The starting design is a 77-residue minibinder that lays two helices against a DUF2188 domain-containing protein from Actinomycetes.

Target sequence: MSESSTWWWRLEGPDGSEVQPEQRQEFPTRSDAESYVGEAYVELADAGVAAVTLFEDDRLVYGPMSLSAEA

Starting binder sequence: HSLREAEIQFEKLFNMLIKMKNAFEMLKKRLKALEEDEDGDKNEIRMIKIILDSLEKKIKRTKIALKILEEEIKRMQ

Here is the predicted structure of the unmutated complex.
């Protein structure tokens, strides 16, 4: 029996509320999730995302990490 | 493609390049501050390094695309 988990990002606007894209992107590994934010950094910021928080299933792994300059 | 279409694409890529370069410089400054902080979040440091690597590659690709587009625009004028 193999175990699998789903990695995903909670996206927050400047007021801390969740910014919800059309569909949440889910990833099979942490590395895949991190690569996504790395590739999409400017686009996410342009779309109004101010911070991102990484989850594995329901477990908070890390964040929120600010996408703005004055952290 | 038409001159108008090429000019519109050039403007889009140029604006994106500026945003990427600004983000790159800001993240370099933040990374330095985090690495100098004894309490610096190791997860954030890891993520910023991933973002910086991706930005560097995208900036290089975008500069090449802009140069090609500039040459195309010149030929259409």
């Amino acid at each position: 029996m193999s175990e699998s988990s789903t990695w995903w990002w909670r996206l927050e606007g400047p007021d801390g509320s969740e910014v919800q894209p059309e569909q949440r992107q889910e990833f099979p590994t942490r590395s895949d999730a991190e690569s996504y934010v790395g590739e999409a950094y400017v686009e996410l910021a342009d779309a109004g995302v101010a911070a991102v928080t990484l989850f594995e299933d329901d477990r908070l792994v890390y964040g929120p990490m600010s996408l703005s300059a004055e952290a | 493609h038409s001159l108008r279409e090429a000019e519109i694409q050039f403007e889009k890529l140029f604006n994106m390049l500026i945003k990427m370069k600004n983000a790159f410089e800001m993240l370099k400054k933040r990374l330095k501050a985090l690495e100098e902080d004894e309490d610096g979040d190791k997860n954030e440091i890891r993520m910023i390094k991933i973002i910086l690597d991706s930005l560097e590659k995208k900036i290089k690709r975008t500069k090449i695309a802009l140069k090609i587009l500039e040459e195309e625009i010149k030929r259409m004028q």

The binder's first helix covers target Y41 and V42, and its K19 pairs with target D46. The second helix follows the target helix from E34 to E43, tucking binder M47 among target W9, E34, V37 and M65. All structures and outcomes here come from computer modelling, and none has been measured in an experiment.

Each round makes one or more swaps in the parent sequence, the best binder so far. Swaps are carried forward only when the variant ranks better.

## Round 1: Positions 26, 44 and 55

What does M26Q+E44D+L55H do to the starting design?

Prediction: It ranks worse. Binder M26 rests on target S68 and A69, whereas glutamine only grazes A69. D44 trades packing on target M65 for a hydrogen bond to Y62, and H55 presses against target Y41 and V42. Binder S54 also loses two hydrogen bonds. Placing polar groups on a hydrophobic surface may be costly, but no single swap can be blamed.

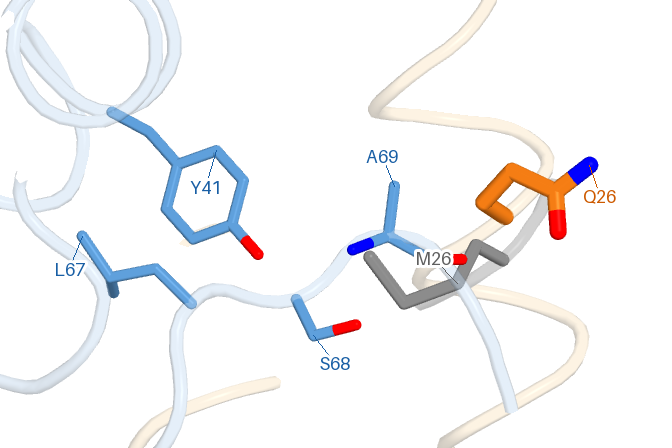
M26Q near target Y41, L67, S68 and A69, with the old side chain gray, the new one orange and target residues blue. Here and below, any dashes link polar atoms that lie close in one sampled model; only those that persist from model to model count as bonds in the text.

## Round 2: Position 61

How does R61L, in the second helix, fare?

Prediction: It ranks about level with the parent sequence. Arginine only brushes target E39, and leucine makes no lasting contact. Binder K58 gains a salt bridge to E39, which may offset the removed charge.

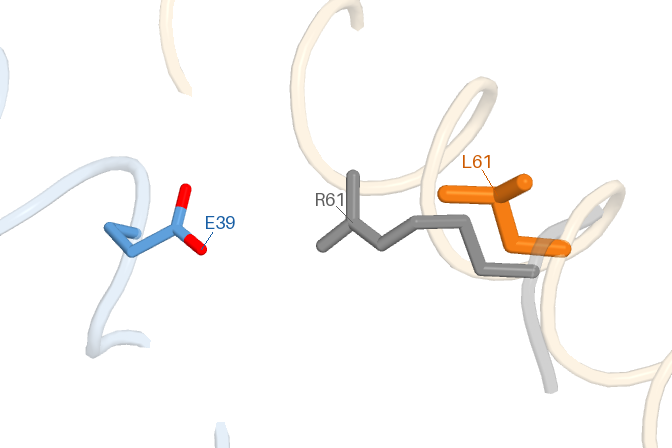
R61L beside target E39.

## Round 3: Positions 41, 47 and 51

What follows from D41M+M47H+I51S?

Prediction: It is expected to reduce affinity sharply, and the binder can no longer be placed reliably. Loop residue D41 had little contact, but M47 filled a largely hydrophobic pocket and I51 lay on target Y41. Making both polar is a plausible cause, though the swaps are not separated.

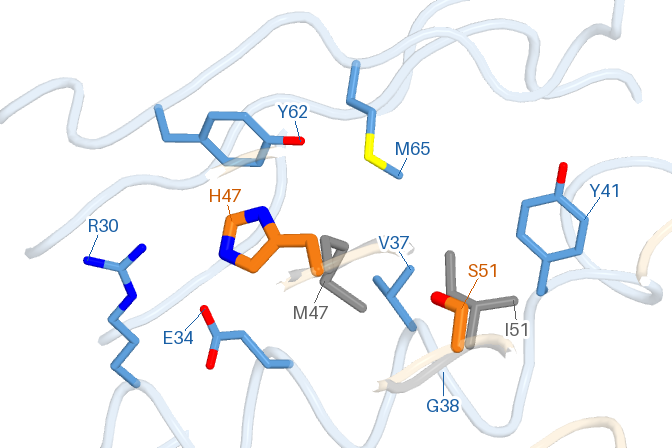
M47H+I51S overlaid on the earlier pose, near target E34, V37, Y41 and M65.

## Round 4: Positions 43, 47 and 54

How does the complex respond to N43I+M47N+S54R?

Prediction: The swaps are predicted to destabilize it greatly. No trustworthy arrangement emerges, so only the old contacts offer clues. N43 hydrogen-bonded to target R30, M47 occupied the pocket by target W9, and S54 hydrogen-bonded to target G38 and E39. Three footholds of the second helix change at once.

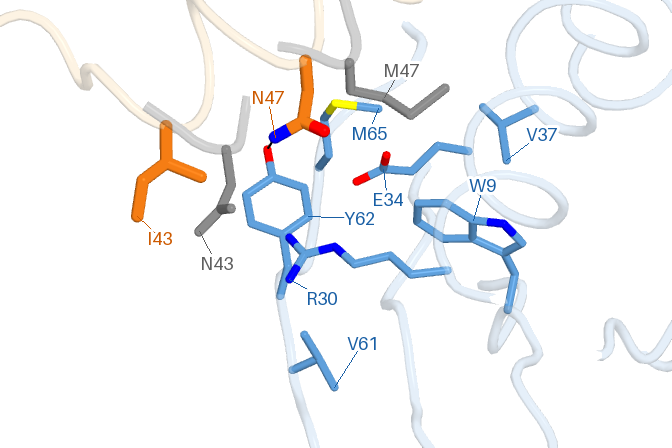
M47N+N43I with target W9, R30, E34, Y62 and M65.

## Round 5: Positions 27, 47 and 58

What is the effect of L27Y+M47Y+K58N?

Prediction: This is a far poorer predicted binder, and it shifts on the target. Y27 leaves target Y41, while Y47 leaves target W9, E34 and V37 to lie against V52, Y62 and M65. Both tyrosines hydrogen-bond to the backbone of target S66. N58 loses the salt bridge to target E43. The ring at 47 may be too bulky for the original fit, but any of the swaps could contribute.

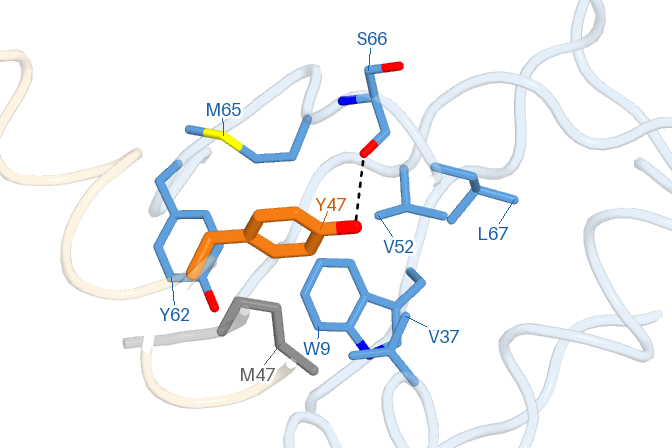
M47Y among target W9, V37, V52, Y62, M65 and S66.

## Round 6: Position 54

Where does S54H rank?

Prediction: It ranks better and becomes the parent sequence. Histidine gives up serine's hydrogen bond to the backbone of target G38, but keeps the one to E39, still packs against both, and reaches target S35. The ring probably helps by covering more of the helix where glycine leaves room.

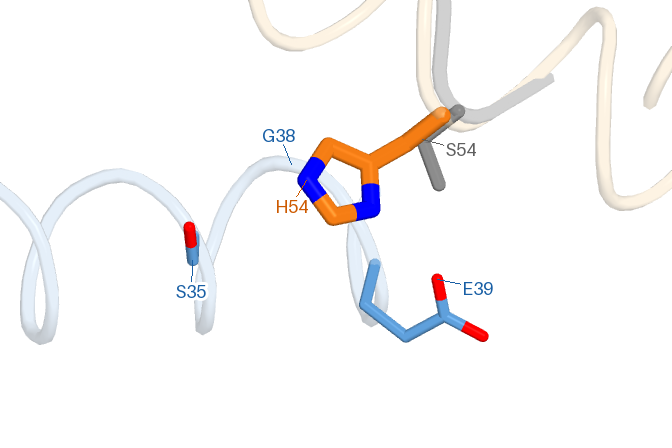
S54H against target S35, G38 and E39.

## Round 7: Position 50

What happens with I50A?

Prediction: Computed binding is essentially unchanged. Isoleucine leans on target E34, whereas alanine only skims target G38, and binder R46 now packs against target R30. The lost contact seems either minor or compensated.

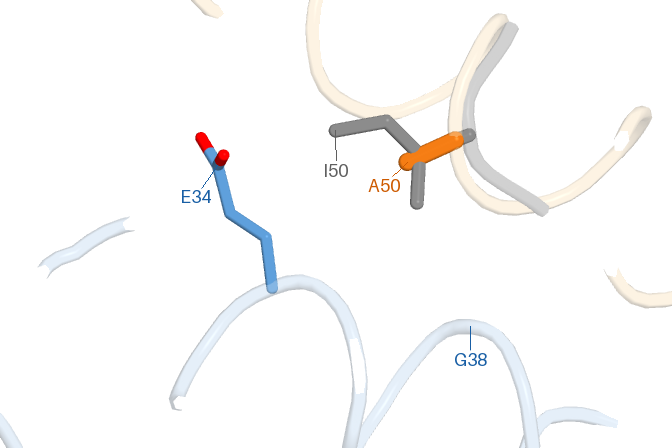
I50A near target E34 and G38.

## Round 8: Position 19

How does K19V, in the first helix, compare?

Prediction: It is predicted to diminish binding. Lysine lies along target V42 and ends in a salt bridge with D46. Valine, short and uncharged, hardly reaches V42. Binder M16 and A23 also lose their packing on target V42 and Y41. The site appears to favor a long, positive side chain.

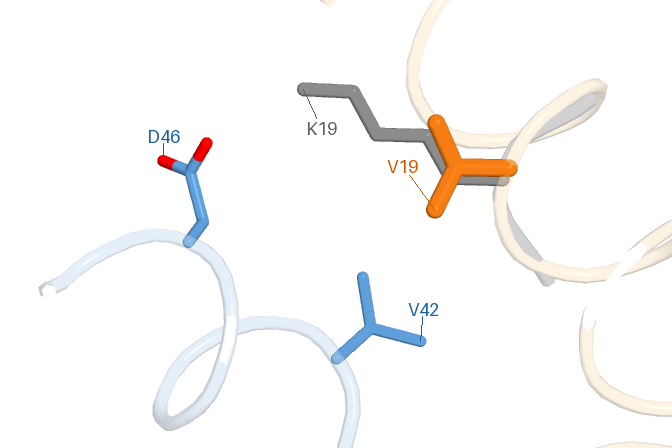
K19V with target V42 and D46.

## Round 9: Position 46

What does R46L change?

Prediction: The ranking holds steady. Binder R46 forms a salt bridge with target E34 but also sits near the positive target R30, while leucine engages neither. Removing an attraction and a repulsion together may roughly cancel out.

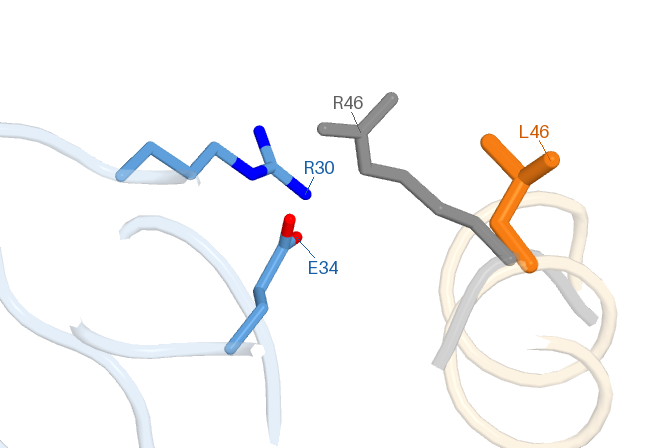
R46L near target R30 and E34.

## Round 10: Position 51

What is expected of I51Q?

Prediction: It ranks far worse. Glutamine still lies on target Y41, as isoleucine did, but binder M16 and K19 lose their packing on target V42. A polar amide may be poorly accommodated here and unsettle the neighboring helix, so keeping a contact need not preserve its value.

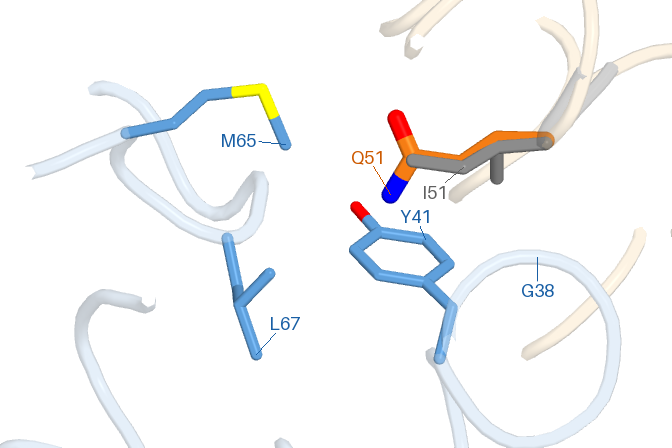
I51Q among target G38, Y41, M65 and L67.

## Round 11: Positions 30, 51 and 61

How does R30A+I51P+R61K turn out?

Prediction: It is predicted to diminish binding severely, leaving no dependable model of the complex. In the parent sequence, binder R30 has no stable contact, and R61 pairs with target E39 through a charge that lysine retains. Suspicion therefore falls on proline, which replaces a partner of target Y41 and can kink the helix, though it is not tested alone.

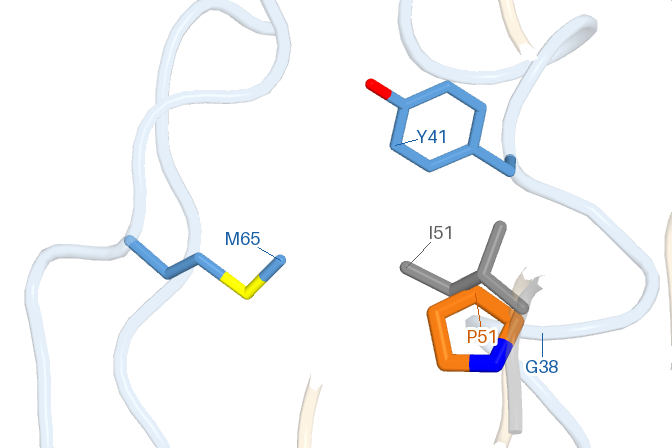
I51P overlaid on the earlier pose, with target G38, Y41 and M65.

## Round 12: Positions 30, 54 and 58

What comes of R30Q+H54K+K58N?

Prediction: It is expected to reduce affinity. Binder position 30 stays disengaged. K54 loses histidine's contact with target S35 and its hydrogen bond to E39. N58 hydrogen-bonds to target E39 but gives up the salt bridge to E43, and binder R61 loses its own to E39. This thinner polar network probably accounts for the decline.

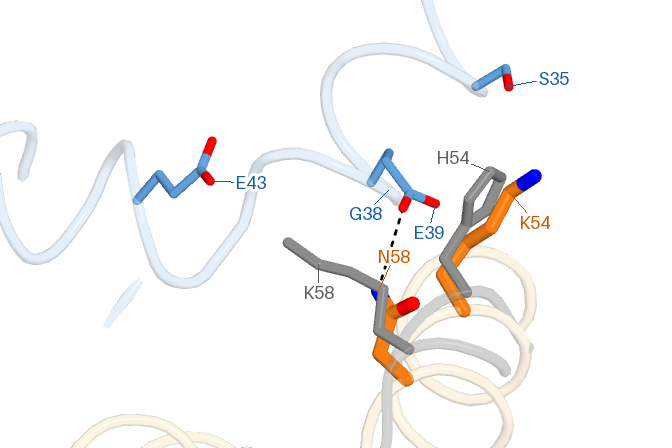
H54K+K58N along target S35, G38, E39 and E43.

## Round 13: Position 26

Does M26V alter the ranking?

Prediction: It makes no appreciable difference. Valine rests on target A69 just as methionine does, suggesting that a smaller hydrophobic side chain suffices beside this loop.

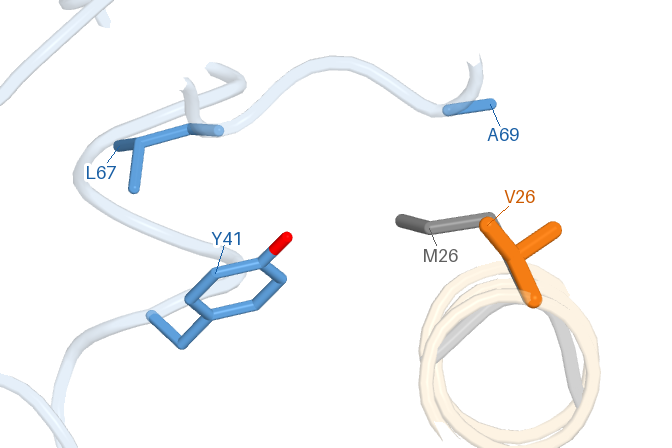
M26V near target Y41, L67 and A69.

## Round 14: Position 47

How does M47Q fare?

Prediction: It is a comparable predicted binder. Glutamine preserves packing on target W9, E34, V37 and M65, and adds hydrogen bonds to Y62 and the E34 backbone. It resembles methionine in length and flexibility, and those bonds may repay the cost of burying its amide.

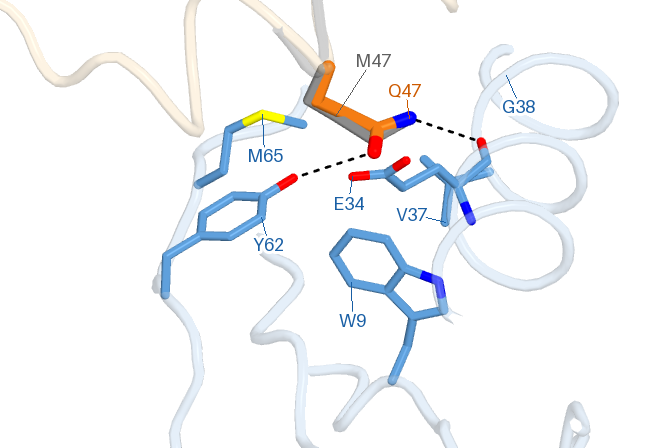
M47Q among target W9, E34, V37, Y62 and M65.

## Round 15: Position 55

What does L55K do?

Prediction: It is predicted to destabilize the complex strongly. Both side chains only graze target V42, so their direct contacts explain little. However, binder M16 and K19 lose packing on V42, and K19 also on target D46. Leucine may help seat the first helix in a way that a charged residue cannot.

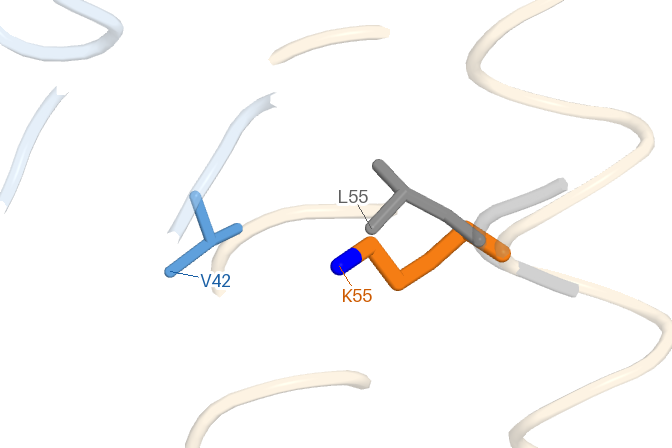
L55K beside target V42.

## Round 16: Position 27

Where does L27S leave the design?

Prediction: It ranks about the same. Leucine sits against target Y41, which serine scarcely reaches. That contact appears dispensable, perhaps because binder A23 and I51 also cover the ring.

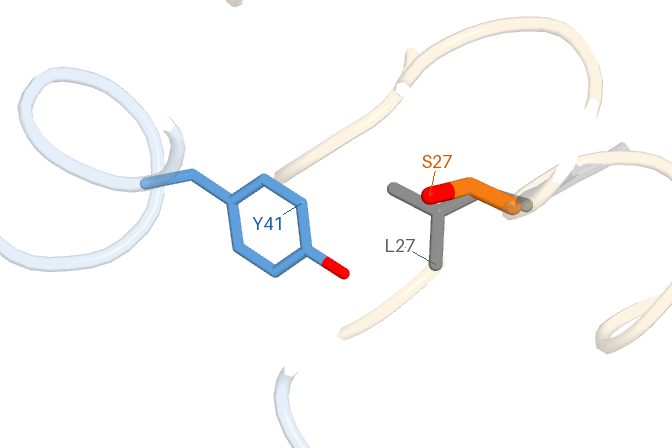
L27S beside target Y41.

## Round 17: Positions 19, 44 and 46

What is the net effect of K19R+E44F+R46V?

Prediction: Expected affinity stays similar. R19 keeps the salt bridge to target D46, F44 extends packing from target M65 to Y62 and G63, and V46 loses contact. Gains and losses may balance. Binder M16 and A23 lose the same packing as with K19V, hinting that the missing salt bridge mattered more in that round.

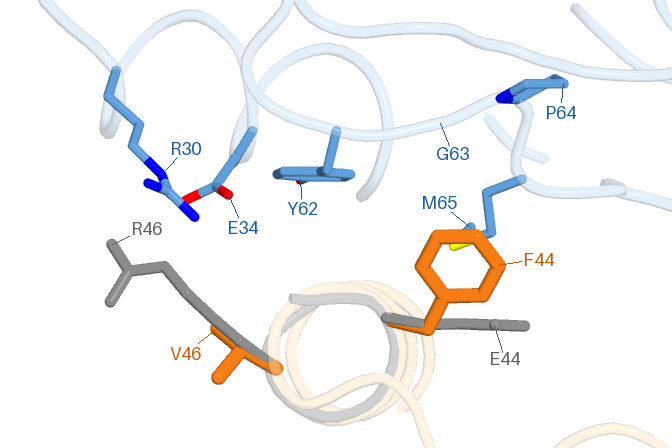
E44F+R46V with target R30, E34, Y62, G63 and M65.

## Round 18: Positions 18, 48 and 50

How does I18P+I48V+I50V compare?

Prediction: It is predicted to boost binding and becomes the parent sequence. Position 18 has no persistent target contact before or after, V48 loses isoleucine's packing on target M65, and V50 stays against target E34. Binder R46 gains packing on target R30, but it also did so with the neutral I50A. The contacts do not explain this gain, and no one swap can take the credit.

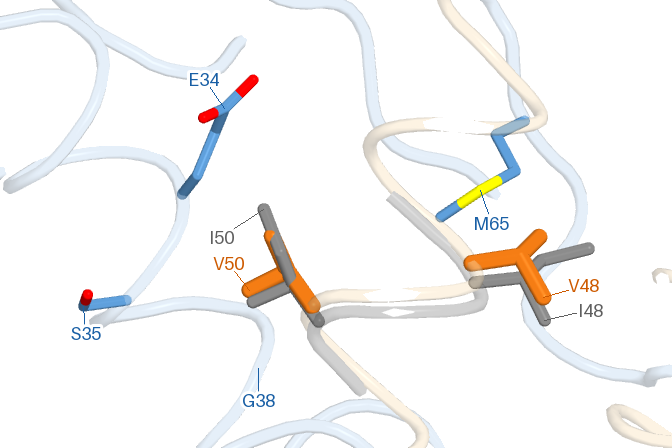
I50V+I48V near target E34, S35, G38 and M65.

## Round 19: Positions 20, 29 and 50

What results from M20Y+K29V+V50I?

Prediction: It ranks alongside the parent sequence, which is retained. Y20 keeps methionine's contact with target V42 and adds a hydrogen bond to E43. V29 stays off the interface, and I50 meets target E34 as valine did. Elsewhere, binder K58 gains a salt bridge to target E39, while binder I51 leaves target M65. Such exchanges may offset one another.

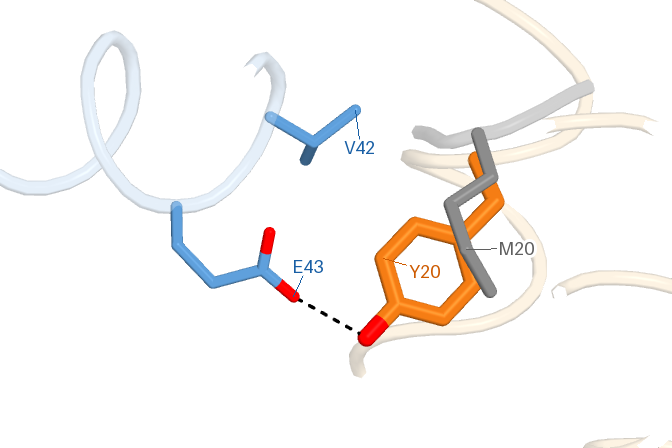
M20Y with target V42 and E43.

## What this target wants

The best design comes from round 18 and carries I18P+I48V+I50V+S54H. It ranks far better than the start, and its interface is modelled with confidence.

Final binder sequence: HSLREAEIQFEKLFNMLPKMKNAFEMLKKRLKALEEDEDGDKNEIRMVKVILDHLEKKIKRTKIALKILEEEIKRMQ

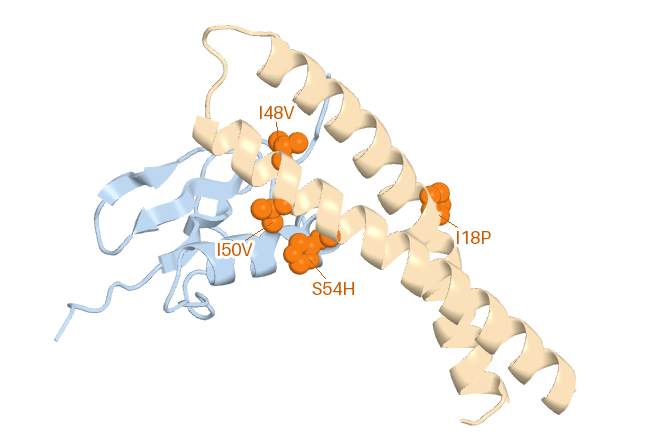
The final complex, with the target pale blue, the binder pale orange and side chains that differ from the start as orange spheres.

The predictions favor a hydrophobic center over target Y41 and V42, formed by binder M16, M20, A23 and I51 and probably supported by L55. The pocket by target W9, V37 and M65 suits a flexible, unbranched residue at binder position 47, either methionine or glutamine. At binder position 54, histidine is preferred to serine, spanning target S35, G38 and E39.

Around this center, the models favor long, positive side chains facing the target's acids. The evidence is clearest for binder position 19 opposite target D46. Binder K58 pairs with target E43 but is only changed alongside other swaps. Binder positions 26, 27, 46, 50 and 61 each tolerate a single swap, and so look more forgiving.

The predictions argue against a polar residue at binder position 51, lysine at 55 and a short, uncharged residue at 19. Proline at 51 and histidine, asparagine or tyrosine at 47 also look risky, although each appears only in combination.